# Covering an oily helix: a minibinder on an archaeal YgjP-like metallopeptidase domain

## The surface being covered

The target is the YgjP-like metallopeptidase domain-containing protein from Archaea. The binder covers a mostly helical face: a ridge of isoleucines and leucines near the end of the chain, an acidic patch beside it, and two loops at the edges. A good partner has to satisfy oily, charged and polar ground at once.

Target sequence: MEKLKKLLIELKKEVGVDKDVKLKIVPMKEKIASLSIDTGILRLNRNVIEKLGEEELKYILLHELIHLKVNDVNHGSLFMEELEKYLEFEKTREIEIEMIKKLILEKRVR

The binder is a 78-residue minibinder that lays two helices across this face.

Starting design: MKKMSKEELAELVIETYGALWDYFKEKGADDIADYEKAKESGASEEKIKKEKRLVRRMRYAMVDSMWDLIEDTLEEAQ

Backbone model:
């Protein structure tokens, strides 16, 4: 929790998100994360978060913060243009492949 | 009922991810070229906006599809 809050604070500064963000870690079955743009409540999947390293966690937070910055849950072009400022497309691919490996191949999560 | 090992599932998902990534990257190149041609040809503002929407929609579909694939593996892994 404290590590994630520190990452969130750093990323909010970097991306330029002024809105309040309330971070909640909850069990989820089908989603990595869930964001309510209206309330600023960001839910992270406990089972996902437990398996991932700092780079993947930063990516998830960056992804959701960009939705807040562009104030829309449904835009590819604005979302993508913003994301490319912080991550190259090939780096995104590397991070997502590593997420897939960690999420599927992890056997013992405390 | 056919059940995959976790190693087999990971390989399948990564392979599928790579194919989807390559497909969208190539498809996006055509859409971007159409948008740039419309701008260079002095097309109407309406046509330029229409071509830009196609680029935007394709890139969004790409991000959505990759994220959906990752989330689908959460369901399969349980």
């Amino acid at each position: 929790m404290e590590k994630l809050k520190k990452l969130l604070i750093e990323l909010k500064k970097e991306v330029g998100v002024d809105k309040d963000v309330k971070l909640k870690i909850v069990p989820m079955k089908e989603k990595i994360a869930s964001l309510s743009i209206d309330t600023g409540i960001l839910r992270l999947n406990r089972n996902v978060i437990e398996k991932l390293g700092e780079e993947e966690l930063k990516y998830i937070l960056l992804h959701e913060l960009i939705h807040l910055k562009v104030n829309d849950v449904n835009h590819g072009s604005l979302f993508m243009e913003e994301l490319e400022k912080y991550l190259e497309f090939e780096k995104t691919r590397e991070i997502e492949i590593e997420m897939i490996k960690k999420l599927i191949l992890e056997k013992r999560v405390r | 009922m056919k059940k995959m090992s976790k190693e087999e599932l990971a390989e399948l998902v990564i392979e599928t991810y790579g194919a989807l990534w390559d497909y969208f990257k190539e498809k996006g190149a055509d859409d971007i070229a159409d948008y740039e041609k419309a701008k260079e040809s002095g097309a109407s503002e309406e046509k330029i906006k229409k071509e830009k929407r196609l680029v935007r929609r394709m890139r969004y579909a790409m991000v959505d599809s990759m994220w959906d694939l990752i989330e689908d593996t959460l369901e399969e892994a349980q």

The first binder helix runs along target residues I97, I100 and I104, and reaches R93 and E90. The second crosses the loop at K31 and I32, the helix around Y59 and H63, and the loop at H75. All structures here are computer models, and every binding outcome is a prediction scored from those models, not a measurement. Each step changes the working design, which is the best version so far.

## The loop at K31 and I32

Problem: The first mutation is E71Y, on the binder's second helix. E71 packs on target K31 and I32, and its side chain hydrogen-bonds to the backbone of I32. Label the E71Y variant as gain, loss, or neutral with respect to binding.

Solution: Loss, by prediction, so the working design keeps E71. Y71 still rests on K31 and I32, but the hydrogen bond to I32 is gone. A likely reason is that tyrosine brings bulk where the loop had a negative, hydrogen-bonding partner.

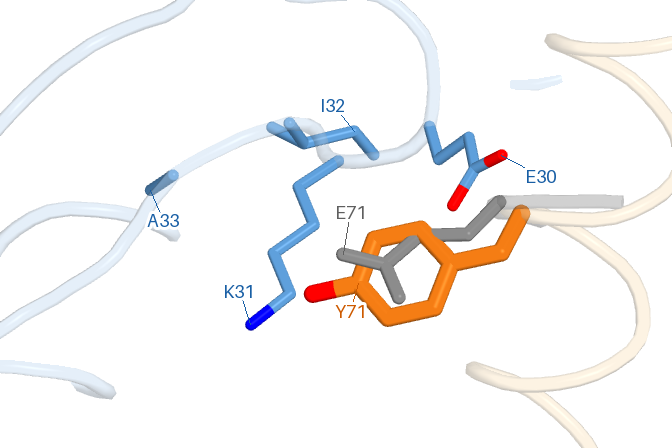
E71Y beside target residues K31 and I32, with the old side chain in gray, the new one in orange and the target's residues in blue. Throughout, dashed lines are the polar contacts of just the one model drawn; the discussion ignores those that don't recur across predictions.

Problem: The same position now receives the opposite charge, E71K. The glutamate being replaced has the same contacts with K31 and I32 as before. Would E71K tighten or loosen the grip on the target?

Solution: Loosen it, the prediction says, and E71 stays. The model cannot place K71 with confidence, so there are no new contacts to read. Lysine facing K31 probably swaps attraction for repulsion, and like tyrosine it gives up the glutamate's negative charge.

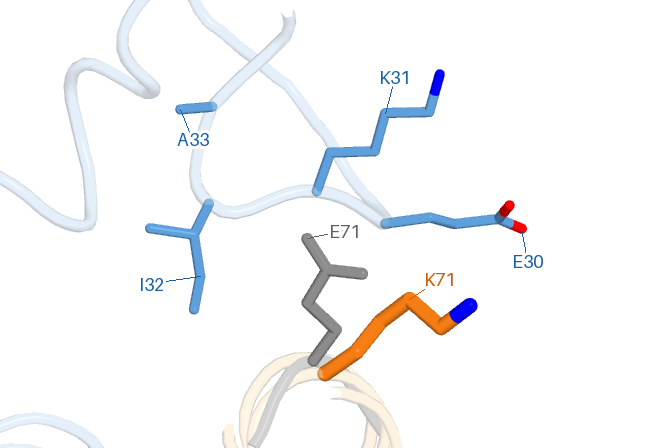
E71K at the loop formed by target residues E30, K31 and I32.

## Along the first helix, from I104 to E90

Problem: K6E reverses a charge near the start of the binder's first helix. K6 makes only slight contact with target I104 and L105. Does K6E do anything to binding at all?

Solution: Yes, it is predicted to weaken it, and K6 is retained. E6 has no reliable modelled position, and K6 had little contact to lose, so the contacts don't explain this result.

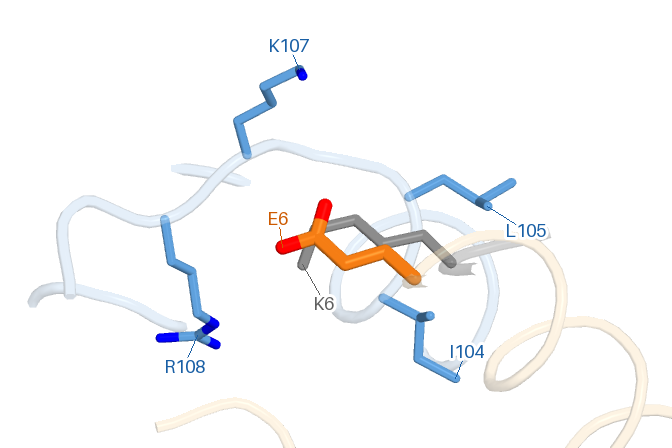
K6E near target residues I104 and L105, with K107 and R108 close by.

Problem: Further along the same helix, K25R exchanges one positive side chain for another. K25 forms a salt bridge with target E90. So if I introduce K25R, does binding go down?

Solution: No, it is expected to hold steady. With no improvement, the working design keeps K25. R25 makes the same salt bridge with E90, which fits the idea that positive charge is what matters here.

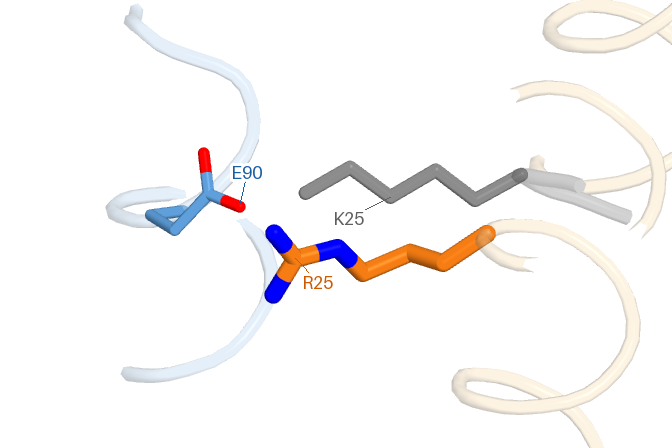
K25R facing target residue E90.

## Between the H75 loop and the I104 ridge

Problem: Y60Q replaces an aromatic ring on the second helix with a smaller, polar side chain. Y60 packs on target H75. Label the Y60Q variant as gain, loss, or neutral with respect to binding.

Solution: Gain, by prediction, and Q60 enters the working design. It packs on both H75 and G76, while the binder's V63 and D64 pick up contacts with H75 as well. Perhaps a smaller polar group simply suits this loop better than a bulky ring.

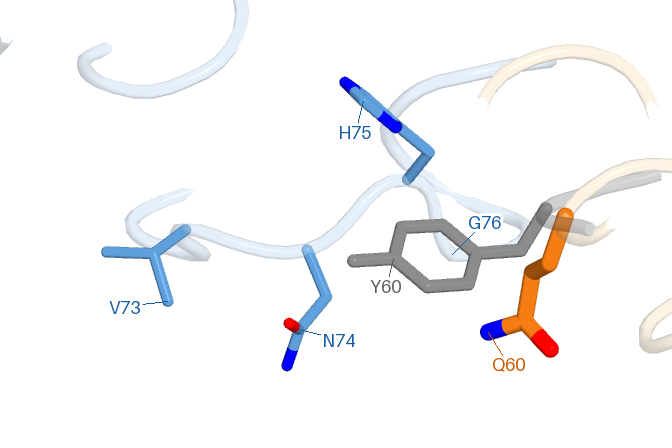
Y60Q at the target loop containing H75 and G76.

Problem: Back on the first helix, A10L enlarges a small oily side chain. A10 packs on target I104 and L105. Would A10L tighten or loosen the grip on the target?

Solution: Tighten it, according to the prediction, so L10 is carried forward. It keeps I104, gains K101 and gives up L105. Elsewhere, the binder's L74 loses its contacts with I32 and L103. The likely benefit is a larger oily surface against I104.

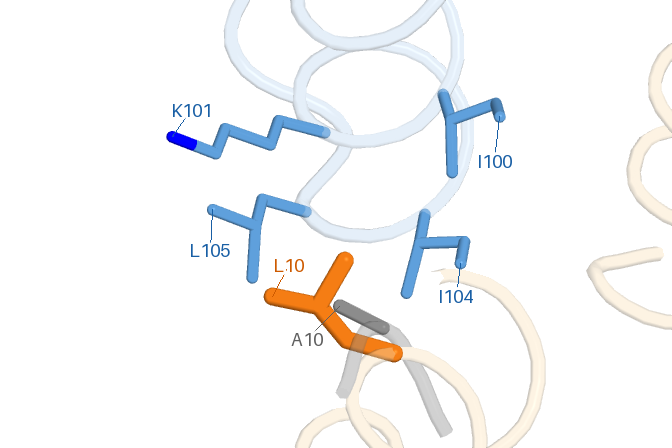
A10L on the target ridge around K101, I104 and L105.

Problem: V63Y puts an aromatic ring on the second helix, one turn after Q60's neighborhood begins. V63 packs on target H75 and M80. Does V63Y do anything to binding at all?

Solution: Yes, it is predicted to strengthen it, and Y63 joins the working design. The new side chain hydrogen-bonds to target H63 and packs on H63, H75, F79, M80 and L83. A large ring with a polar tip plausibly suits this mix of oily and histidine side chains better than a short valine.

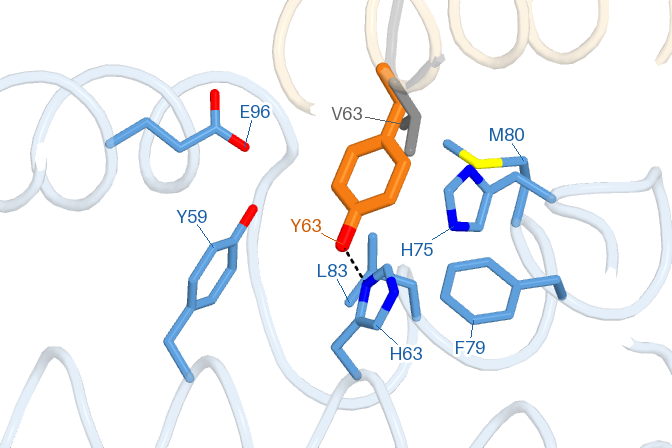
V63Y among target residues H63, H75, F79, M80 and L83.

## The isoleucine ridge and the acidic patch

Problem: I14P places a proline within the first helix. I14 packs on target I97 and I100. So if I introduce I14P, does binding go down?

Solution: Yes, the predicted drop is large, and I14 stays. P14 holds no steady contact with the target, and neighboring L10 loses K101. Proline is a poor fit inside a helix, so the mutation probably disturbs the helix as well as removing an oily contact.

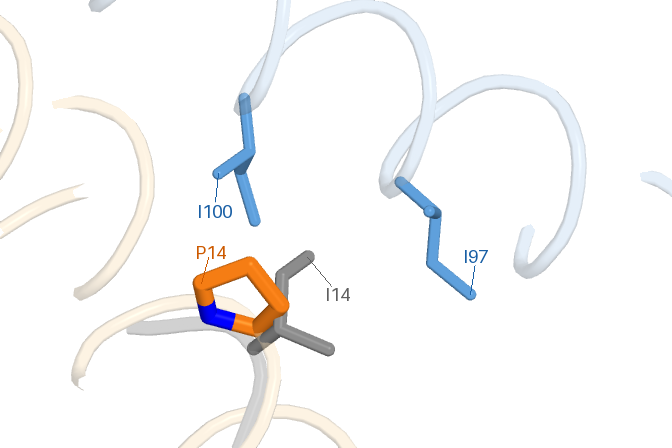
I14P beside target residues I97 and I100.

Problem: R56N removes a positive charge from the second helix. R56 packs on target S77, M80 and E81, and forms a salt bridge with E84. Label the R56N variant as gain, loss, or neutral with respect to binding.

Solution: Neutral, by prediction, so the working design keeps R56. N56 only grazes S77, M80 and E81, and the salt bridge disappears. The E84 bridge therefore seems to add little at this position, at least in the model.

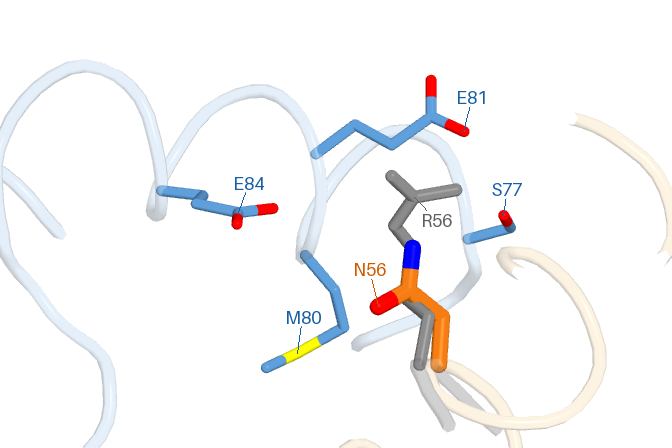
R56N near target residues S77, M80, E81 and E84.

Problem: R59Q also removes a positive charge, one turn further along. R59 packs on target F89 and forms a salt bridge with E90. Would R59Q tighten or loosen the grip on the target?

Solution: Loosen it, the model suggests, and R59 remains. Q59 gains a hydrogen bond to E84 but loses both F89 and the bridge to E90. A neutral side chain probably cannot replace a positive one beside E90.

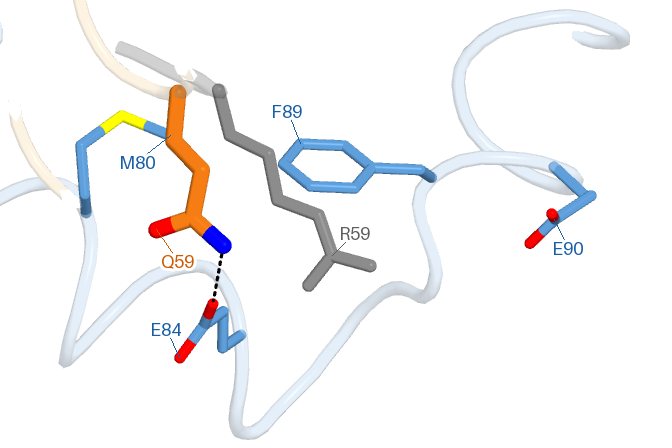
R59Q between target residues E84, F89 and E90.

## Around H63, E96 and F89

Problem: W67H shrinks a large aromatic side chain in the middle of the second helix. W67 packs on target I32, Y59, H63 and H75. Does W67H do anything to binding at all?

Solution: Yes, it is predicted to weaken it greatly, so W67 stays. H67 touches only H75. The smaller, more polar ring likely leaves the oily ground near I32 and Y59 uncovered.

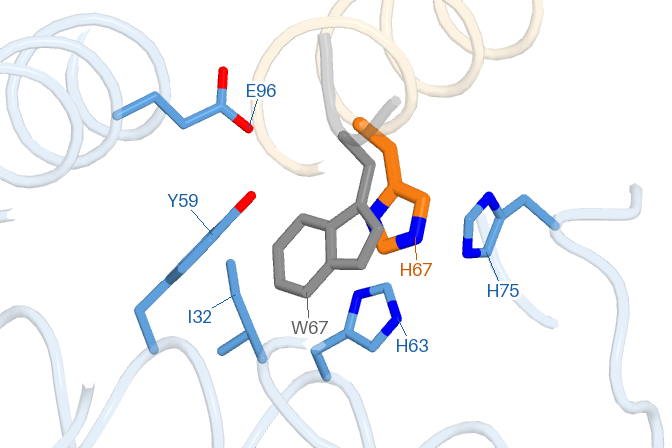
W67H among target residues I32, Y59, H63 and H75.

Problem: M66E brings a negative charge to a neighboring position. M66 has only marginal contact with target E96. So if I introduce M66E, does binding go down?

Solution: Yes, a large drop is predicted, and M66 is kept. The model gives no trustworthy placement for E66, so its contacts are unknown. Negative charge near E96 is a plausible source of repulsion.

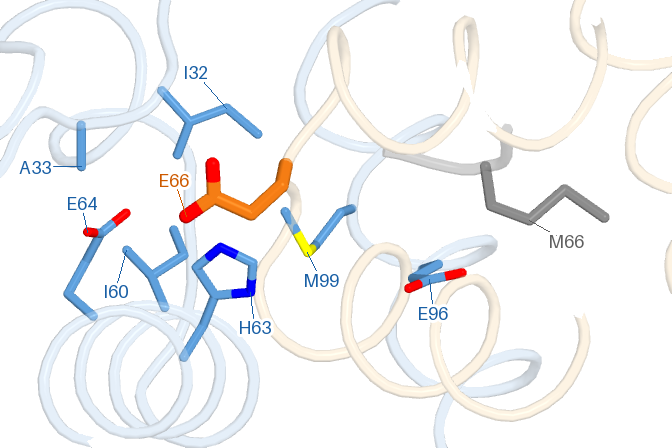
M66E laid onto the earlier design's pose, near target residues I60, H63, E96 and M99.

Problem: R59A returns to the arginine next to the acidic patch and cuts it down to a methyl group. R59 still packs on target F89 and pairs with E90. Label the R59A variant as gain, loss, or neutral with respect to binding.

Solution: Loss, by prediction, and R59 holds its place. A59 scarcely reaches M80 and F89, and the salt bridge is gone. As with glutamine, the missing positive charge beside E90 is the likely reason.

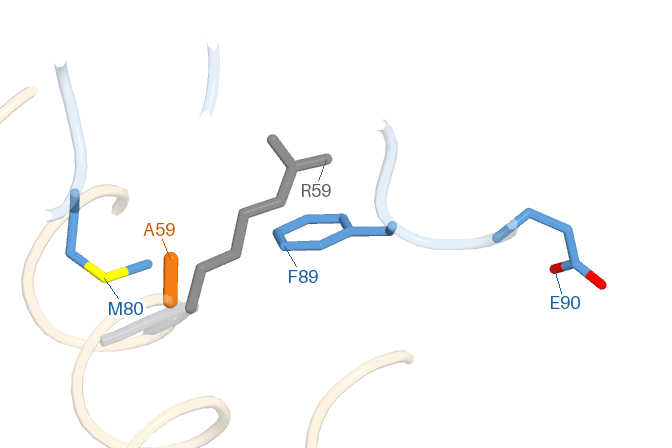
R59A near target residues M80, F89 and E90.

## The pocket by V48 and L103

Problem: L74V trims an oily side chain near the end of the second helix. L74 packs on target K31 and V48. Would L74V tighten or loosen the grip on the target?

Solution: Tighten it, by prediction, and V74 becomes part of the working design. It keeps V48, trades K31 for E30 and reaches L103. Nearby, T73 also touches L103, and Q78 hydrogen-bonds to N47. A slimmer oily side chain may simply fit better here.

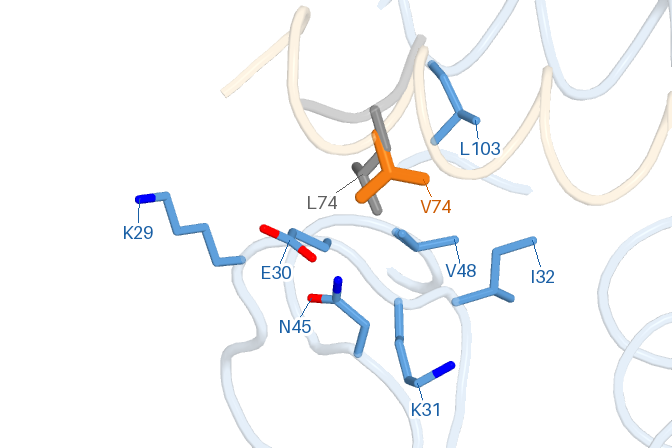
L74V beside target residues E30, K31, V48 and L103.

## E96 and H75, from both helices

Problem: Y17N removes an aromatic ring from the first helix. Y17 packs on target R93, E96, I97 and I100, and hydrogen-bonds to E96. Does Y17N do anything to binding at all?

Solution: Yes, it is predicted to weaken it severely, so Y17 stays. N17 keeps only a hydrogen bond to R93. A small polar side chain probably cannot make up for the lost aromatic surface.

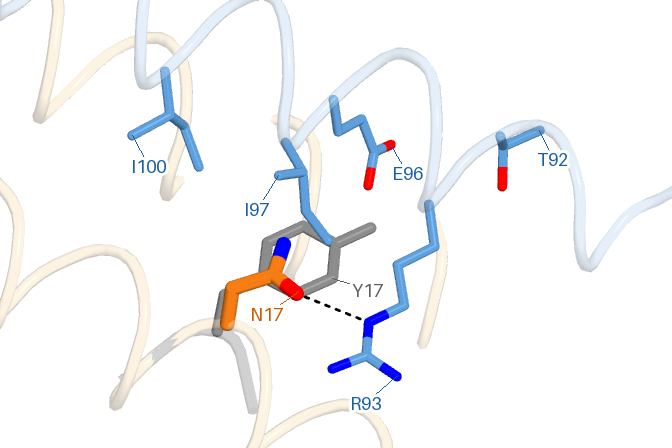
Y17N facing target residues R93, E96, I97 and I100.

Problem: D64E lengthens an acidic side chain on the second helix. D64 packs on target H75 and hydrogen-bonds to it. So if I introduce D64E, does binding go down?

Solution: No, it is expected to stay level, and the working design retains D64. E64 makes the same contacts with H75. The shared negative charge likely matters more than the extra length.

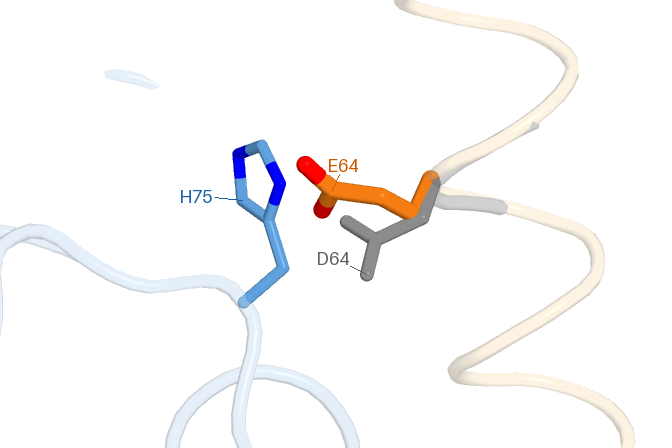
D64E next to target residue H75.

## The design that results

The overall best carries Y60Q, A10L, V63Y and L74V, and is predicted to bind far better than the starting design. Whether it binds in reality is unknown.

Final design: MKKMSKEELLELVIETYGALWDYFKEKGADDIADYEKAKESGASEEKIKKEKRLVRRMRQAMYDSMWDLIEDTVEEAQ

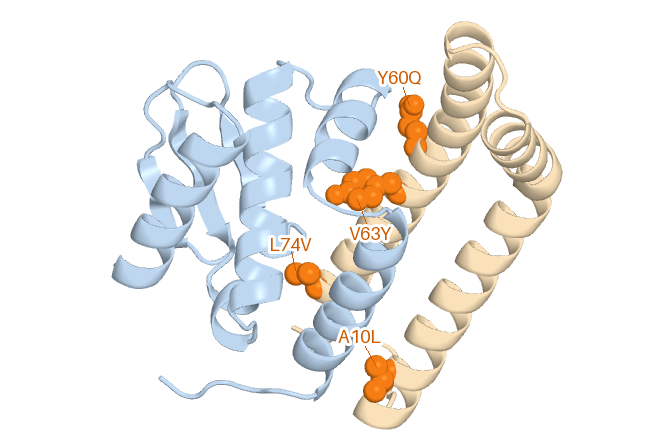
The whole final complex, with the target in pale blue, the binder in pale orange and the side chains that differ from the start as orange spheres.

## What this target wants from a binder

The predictions favor oily side chains along the I97, I100 and I104 ridge: leucine at binder position 10 and isoleucine, not proline, at 14. Aromatic rings appear to carry much of the middle. Y17 covers R93 to I100, W67 covers I32, Y59 and H63, and Y63 fills the space among H63, H75 and F79. Shrinking Y17 or W67 to a small or more polar side chain is predicted to be costly.

Charge needs to match its surroundings. Position 59 favors arginine beside E90, since both neutral replacements are predicted to weaken binding, and position 25 accepts either lysine or arginine. Position 71 favors glutamate by K31 and I32. Position 66 is best kept free of negative charge near E96. Not every salt bridge earns its keep, though: losing the one from R56 to E84 changes little in the predictions.

At the H75 loop, glutamine at 60 is favored over tyrosine, and either acid serves at 64. By V48 and L103, valine at 74 is favored over leucine. Bigger is therefore not always better: extra bulk is predicted to help at 10 and 63, while a trimmer side chain helps at 60 and 74. Position 6 favors lysine over glutamate, for reasons the contacts leave open.